# Mutating a nanobody against a carboxypeptidase regulatory-like domain-containing protein

The target is a carboxypeptidase regulatory-like domain-containing protein from Planctomycetia.

Target sequence: MTSCKYNPGLLSLLAILAVSALGCAEEDYGDLGKVTGVVTMDGQPYPGAMITFTPSEGRPSKGITDQSGNYELIYIRDTKGAEPGQHRVMITTVPPDQPDNYSGPKFKDPIPSKYNLRSELTENVVLGPNEFNFDLKK

Starting nanobody, numbered sequentially along its chain: QLQLVESGGGLVQAGGSMRLSCAASGTTDNYLFGWHRQAPGKQRELVAKIAYGYILYDDSVKGRFTISRDNTKNTVYLQMNSLKVEDTAVYYCAAVDIDNLDKTYWGQGTQVTVSS

Here is the predicted structure of the unmutated complex.
Amino acid sequence: MTSCKYNPGLLSLLAILAVSALGCAEEDYGDLGKVTGVVTMDGQPYPGAMITFTPSEGRPSKGITDQSGNYELIYIRDTKGAEPGQHRVMITTVPPDQPDNYSGPKFKDPIPSKYNLRSELTENVVLGPNEFNFDLKK
Amino acid sequence: QLQLVESGGGLVQAGGSMRLSCAASGTTDNYLFGWHRQAPGKQRELVAKIAYGYILYDDSVKGRFTISRDNTKNTVYLQMNSLKVEDTAVYYCAAVDIDNLDKTYWGQGTQVTVSS
Repeated sequence: MTSCKYNPGLLSLLAILAVSALGCAEEDYGDLGKVTGVVTMDGQPYPGAMITFTPSEGRPSKGITDQSGNYELIYIRDTKGAEPGQHRVMITTVPPDQPDNYSGPKFKDPIPSKYNLRSELTENVVLGPNEFNFDLKK
Repeated sequence: QLQLVESGGGLVQAGGSMRLSCAASGTTDNYLFGWHRQAPGKQRELVAKIAYGYILYDDSVKGRFTISRDNTKNTVYLQMNSLKVEDTAVYYCAAVDIDNLDKTYWGQGTQVTVSS
């Protein structure tokens, strides 16, 4: 089932039955839910976080936050979204790239284990749009 | 073992444009990609990262550089517009397997020289 945003400002007679429903900016996610959101740490945008949604069965979906802390999940290659159903959510920091001759300190992920490897976060993905925001606390 | 080969560098006048390419020896599906650069006498620094649909830029290049990828060619690009003399550097492609974040694969680099 697809849905469209209708623009009610058009006069119906002058629209020439221009099927504005066909012109809606509808993104086809097929059998996947669209998942977006924001990650913050103590209220501040957290860039470079990797968000992994892992279903009980099936393929995980992953996203990485941008400079504003925004992410969108990718299922596989260029296919966006996540499988419908319950997911365990793990949030980790993408470590810095380091040259082969790096001898400095090892990267320590600032994200607490309760959101990280030992995450207790869960979310339910539905068909259509989903927005899941995470405000992480140290 | 993933191998990366950069190309497209050279000499360009300030204000000009150039596109760098990073060809990967295998599928790029599960990799984060980035471009780094190292100017003479400076440390290697991040320029841009791309992972699926998410892109990060260093503030110094935001609005001028665009990172992109073509999965059918296993290639990552850096489109550089409005080039400045301070963009002069060796540019390196980097890739990280999302499932093994301890290993970074680096290319050998391509020189970009911006003349005034």

All structures and binding effects come from computing and evaluating modelled interfaces, and none is measured.

## Trial 1: Y54->K and T104->Y

What happens when the binder takes lysine in CDR2 and tyrosine in CDR3?

Prediction: The calculation disfavors the pair. In the parent sequence, the best design so far, binder Y54 lies against target G63, I64, Y71 and E72, hydrogen-bonding to the backbone of the last two. Binder T104 touches target D97. The mutant cannot be placed reliably, so its contacts are unknown.

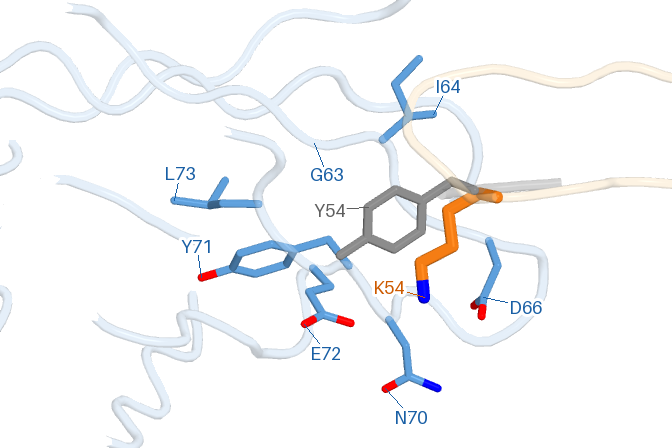
Y54->K near target I64, Y71 and E72, with the old side chain gray, the new one orange and target residues blue. In every panel, a dashed line is a polar contact in that particular model; a bond that most other predictions lack is treated as absent in the text.

## Trial 2: Y54->R and I98->W

How does arginine fare at position 54, alongside tryptophan in CDR3?

Prediction: Modelled binding is reduced. Binder I98 originally rests against target M50 and K62. Tryptophan might crowd them, or losing the Y54 ring might matter, but no dependable structure emerges to settle this.

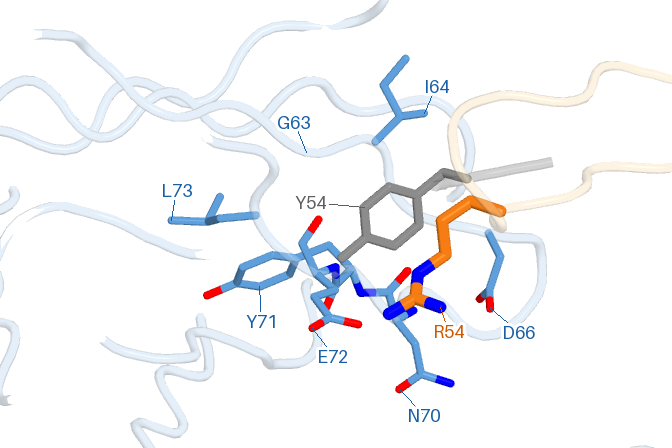
Y54->R near target G63, I64, Y71 and E72.

## Trial 3: L101->V and T104->L

Does it matter if one CDR3 side chain shrinks while another becomes more hydrophobic?

Prediction: The mutations are tolerated in the calculation, with no clear gain, so the parent sequence stays. Binder V101 keeps target P95 but loses M50, while L104 only grazes target Q98, where threonine touched D97. New contacts from binder Y54 to target T65 and D66 may compensate.

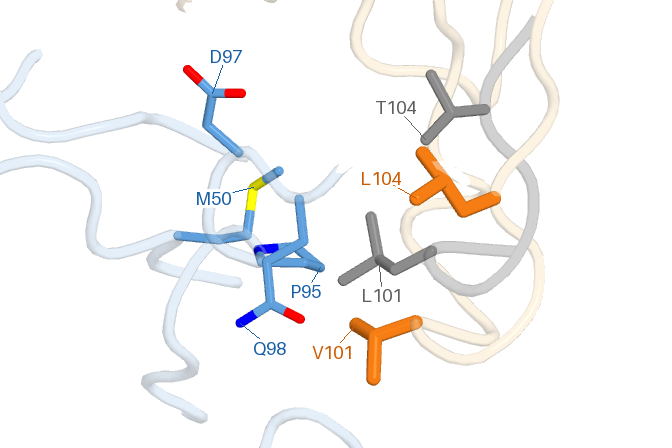
L101->V and T104->L with target M50, P95, D97 and Q98.

## Trial 4: D29->G and Y54->E

What if an acidic side chain leaves CDR1 and another appears in CDR2?

Prediction: The combination is expected to be damaging. Glycine cannot form binder D29's salt bridge to target R77, and glutamate at 54 might be repelled by target D66 and E72. Both explanations are inferences, since the mutant's placement is uncertain.

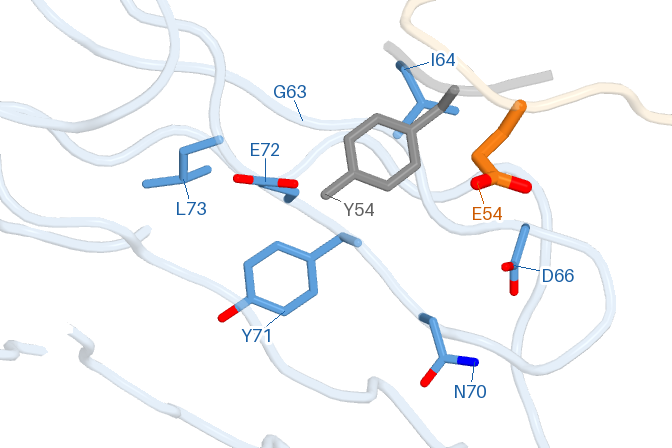
Y54->E near target I64, D66 and E72.

## Trial 5: G53->I, Y54->I and D99->K

What follows from two isoleucines in CDR2 and a charge reversal in CDR3?

Prediction: Computed binding is reduced, and no trustworthy arrangement emerges. Binder D99 normally pairs with target K62, so lysine could turn attraction into repulsion. Isoleucine also lacks the hydroxyl that binder Y54 offers the target backbone.

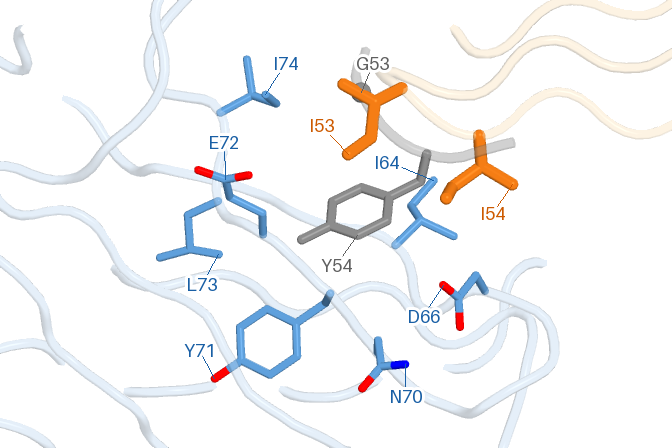
G53->I and Y54->I with target I64, E72 and I74.

## Trial 6: D29->E and K49->V

How does the binder respond to a longer CDR1 acid and a valine in CDR2?

Prediction: The calculation strongly disfavors this pair. In the parent sequence, D29 pairs with target R77, while K49 only brushes target V94, P95 and D97. With no reliable mutant structure, these contacts do not explain so large a loss.

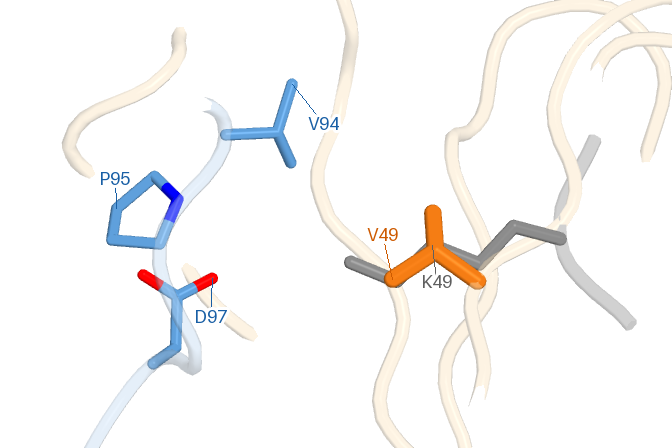
K49->V beside target V94, P95 and D97.

## Trial 7: Y54->T, I98->V and T104->R

What about smaller side chains at 54 and 98, with arginine at 104?

Prediction: Modelled binding is improved, and this becomes the parent sequence. Binder T54 trades tyrosine's hydrogen bonds for one to the backbone of target I64, and touches I64 and D66. A short hydroxyl-bearing side chain seems to suit this strand. Binder R104 keeps target D97, adds Q98 and bonds to the P96 backbone, while binder V98 only skims target M50 and K62. No mutation can be credited alone.

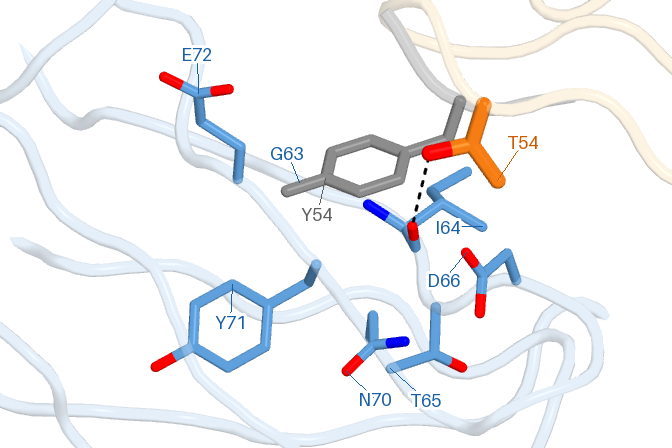
Y54->T with target I64, D66, Y71 and E72.

## Trial 8: A51->F and R104->L

What do an aromatic ring in CDR2 and leucine in place of the new arginine bring?

Prediction: Together they are predicted to stabilize the complex greatly, and both are carried forward. Binder F51 touches target I64 as alanine did, perhaps burying more hydrophobic surface. L104 keeps target D97 but gives up arginine's backbone bond. Elsewhere, binder Y52 shifts from target K62 and I64 toward R77, and binder N71 gains a hydrogen bond to target D78.

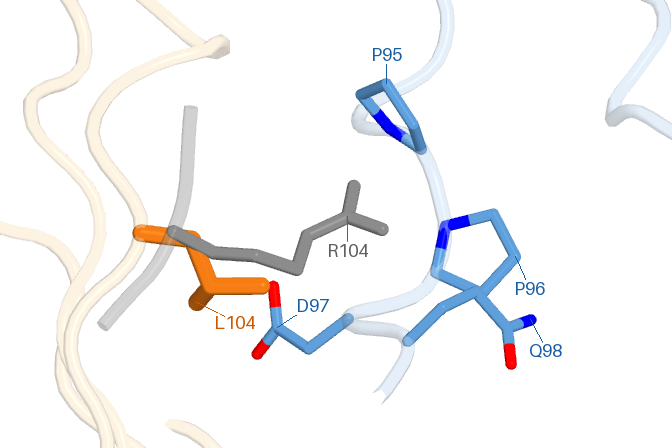
R104->L beside target P96, D97 and Q98.

## Trial 9: D29->I and L101->G

Suppose CDR1 gains a hydrophobic side chain while CDR3 loses one?

Prediction: Computed binding is reduced. Neither new residue holds a lasting contact, so the salt bridge to target R77 and leucine's contact with target P95 disappear. Binder T54 also loses its backbone bond. New interactions from binder H36 and K49 to target D97 apparently fail to compensate.

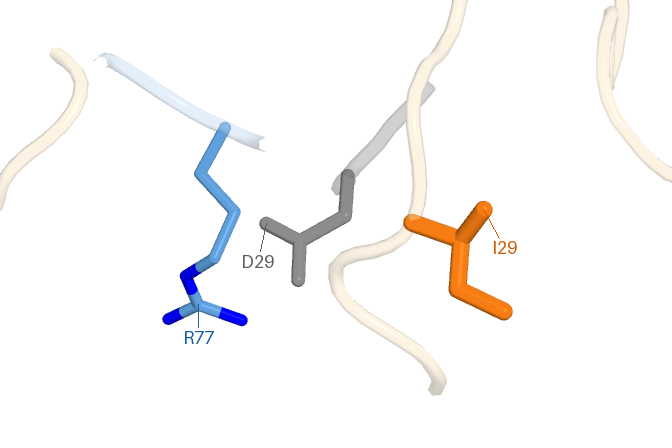
D29->I beside target R77.

## Trial 10: T54->F and V98->I

What happens when position 54 becomes aromatic again and 98 returns to isoleucine?

Prediction: The pair is predicted to be severely damaging. Binder F54 lies along target I64, T65 and D66 without threonine's hydrogen bond. I98 keeps target M50, but the bond from its backbone to target K62 is gone. These polar links may be worth more than added bulk.

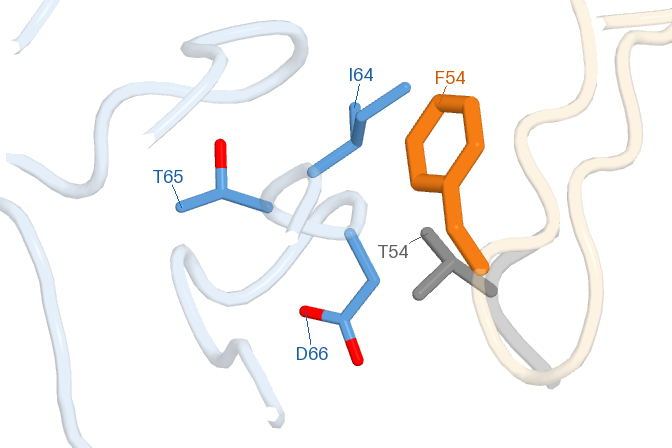
T54->F with target I64, T65 and D66.

## Trial 11: Y52->N and L104->V

What is the effect of trimming side chains in both CDR2 and CDR3?

Prediction: The calculation disfavors it. Binder N52 retains contact with target I74 and the bond to the R77 backbone, but no longer rests against R77. V104 still touches target D97. The smaller residues may simply cover less surface.

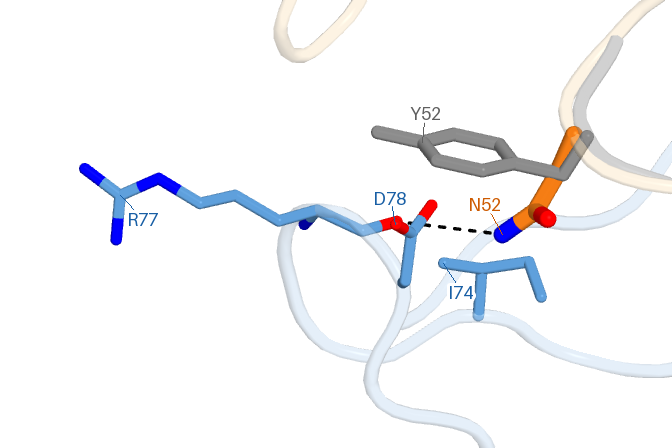
Y52->N with target I74, R77 and D78.

## Trial 12: I55->T and L104->Y

How do hydroxyl-bearing residues fare at these CDR2 and CDR3 positions?

Prediction: They are expected to destabilize the complex. Binder position 55 remains marginal to target D66 and Q67. Y104 adds a bond to the target P95 backbone, but binder T54 loses its own, and framework R44 and W106 lose target P99 and Q98, respectively. Accommodating the ring may shift the binder.

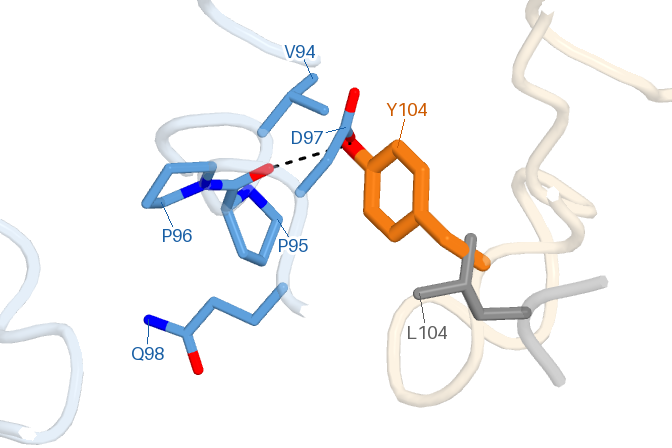
L104->Y beside target P95, D97 and Q98.

## Trial 13: L56->H and L101->Y

What if leucines in CDR2 and CDR3 give way to polar rings?

Prediction: Modelled binding is reduced. Binder H56 hydrogen-bonds to target Q67 but loses D66. Y101 reaches target V94 as well as P95, while binder L32 loses V94. The new contacts may be poorer than those they displace.

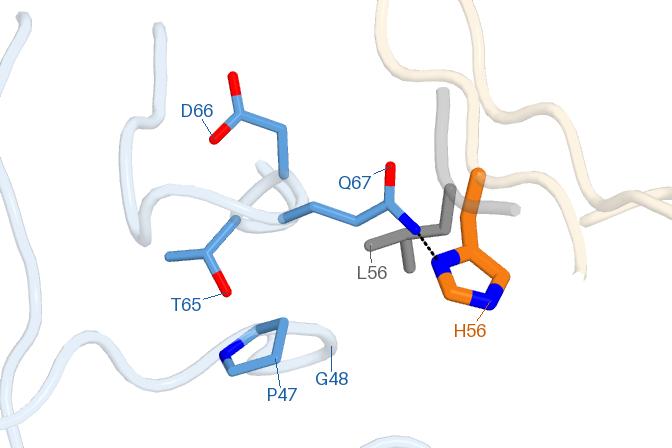
L56->H near target D66 and Q67.

## Trial 14: G53->R and V96->R

What comes of placing an arginine in each of CDR2 and CDR3?

Prediction: The pair is predicted to be advantageous and joins the parent sequence. Where glycine had no stable contact, binder R53 forms salt bridges with target E27 and E72, despite the nearby positive K80. Binder V96 hardly reached target D97, whereas R96 pairs with it and bonds to the backbone of target P95 and P96. Long, positive side chains appear to suit both acidic patches.

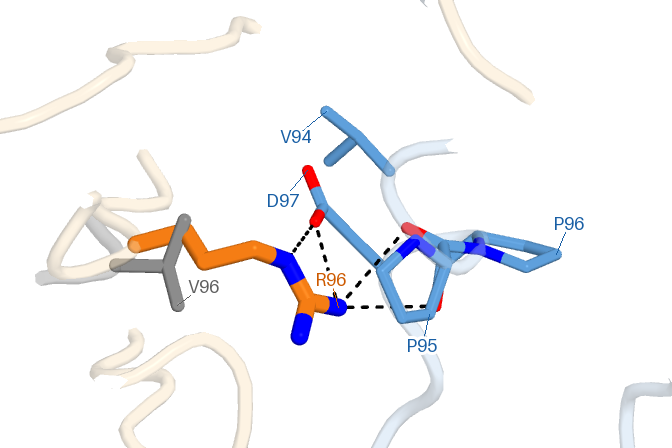
V96->R with target P95, P96 and D97.

## Trial 15: L56->H and Y57->N

How does histidine at 56 behave with asparagine beside it in CDR2?

Prediction: The calculation disfavors this combination. Binder H56 again bonds to target Q67 and loses D66. N57 preserves the bond to target Q67, which uses the binder's backbone. Binder R53 loses its salt bridge to target E27, possibly outweighing the one that binder D29 regains with target R77.

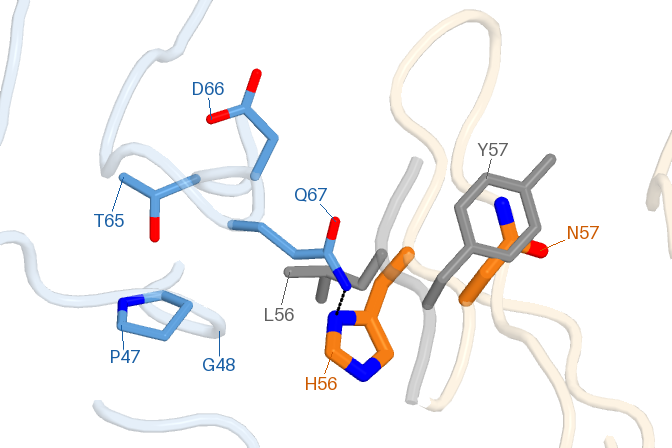
L56->H and Y57->N near target P47, D66 and Q67.

## Trial 16: R96->F and L101->M

What do phenylalanine and methionine do in CDR3?

Prediction: Computed binding is sharply reduced. Binder F96 touches target V94 and P95 but cannot reproduce arginine's salt bridge or hydrogen bonds. M101 keeps target M50 and loses P95. Hydrophobic contact alone seems insufficient for this acidic, proline-rich loop.

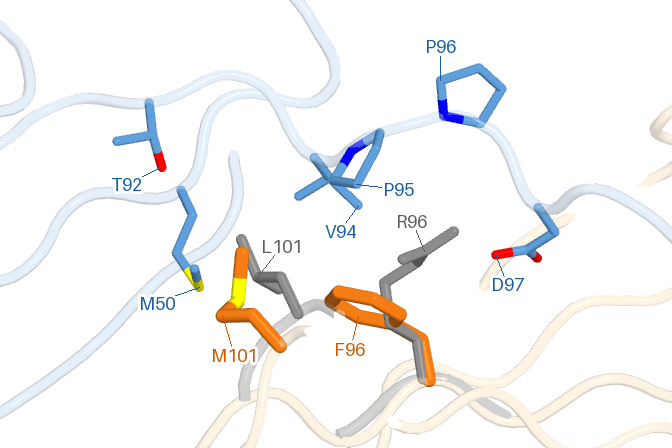
R96->F and L101->M with target M50, V94, P95 and D97.

## What the predictions favor

The best design comes from trial 14. It carries A51->F, G53->R, Y54->T, V96->R, I98->V and T104->L, and its predicted binding is greatly improved over the start, with a confidently modelled interface.

Final sequence: QLQLVESGGGLVQAGGSMRLSCAASGTTDNYLFGWHRQAPGKQRELVAKIFYRTILYDDSVKGRFTISRDNTKNTVYLQMNSLKVEDTAVYYCAARDVDNLDKLYWGQGTQVTVSS

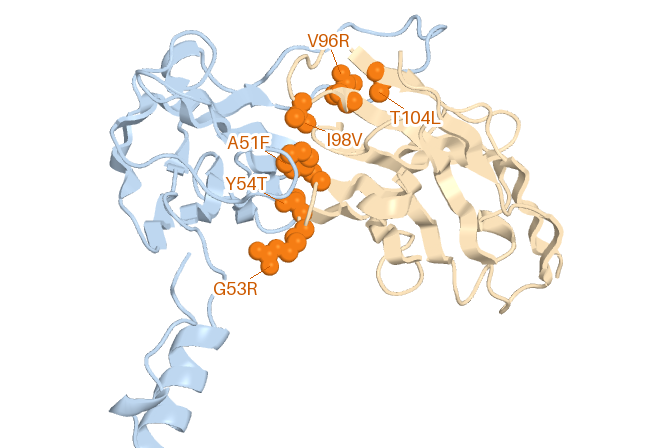
The final complex, with the target pale blue, the binder pale orange and side chains that differ from the start as orange spheres.

Because mutations come in groups, preferences at single positions are inferences. In CDR2, the predictions favor aromatic F51 and Y52 over target I64, I74 and R77, positive R53 toward target E27 and E72, small polar T54 at the target I64 backbone, and hydrophobic L56 against target D66 and Q67.

In CDR3, they favor positive R96 opposite target D97, acidic D99 opposite target K62, and leucines at 101 and 104 against target P95 and D97. Binder H36 and W106 support that same target loop from the framework.

The calculation disfavors combinations that put charged or purely hydrophobic residues at binder position 54, put histidine at 56, shrink Y52, replace D29 or remove R96. Overall, it favors matched charges and backbone hydrogen bonds, with hydrophobic bulk only where the surrounding interface can accommodate it.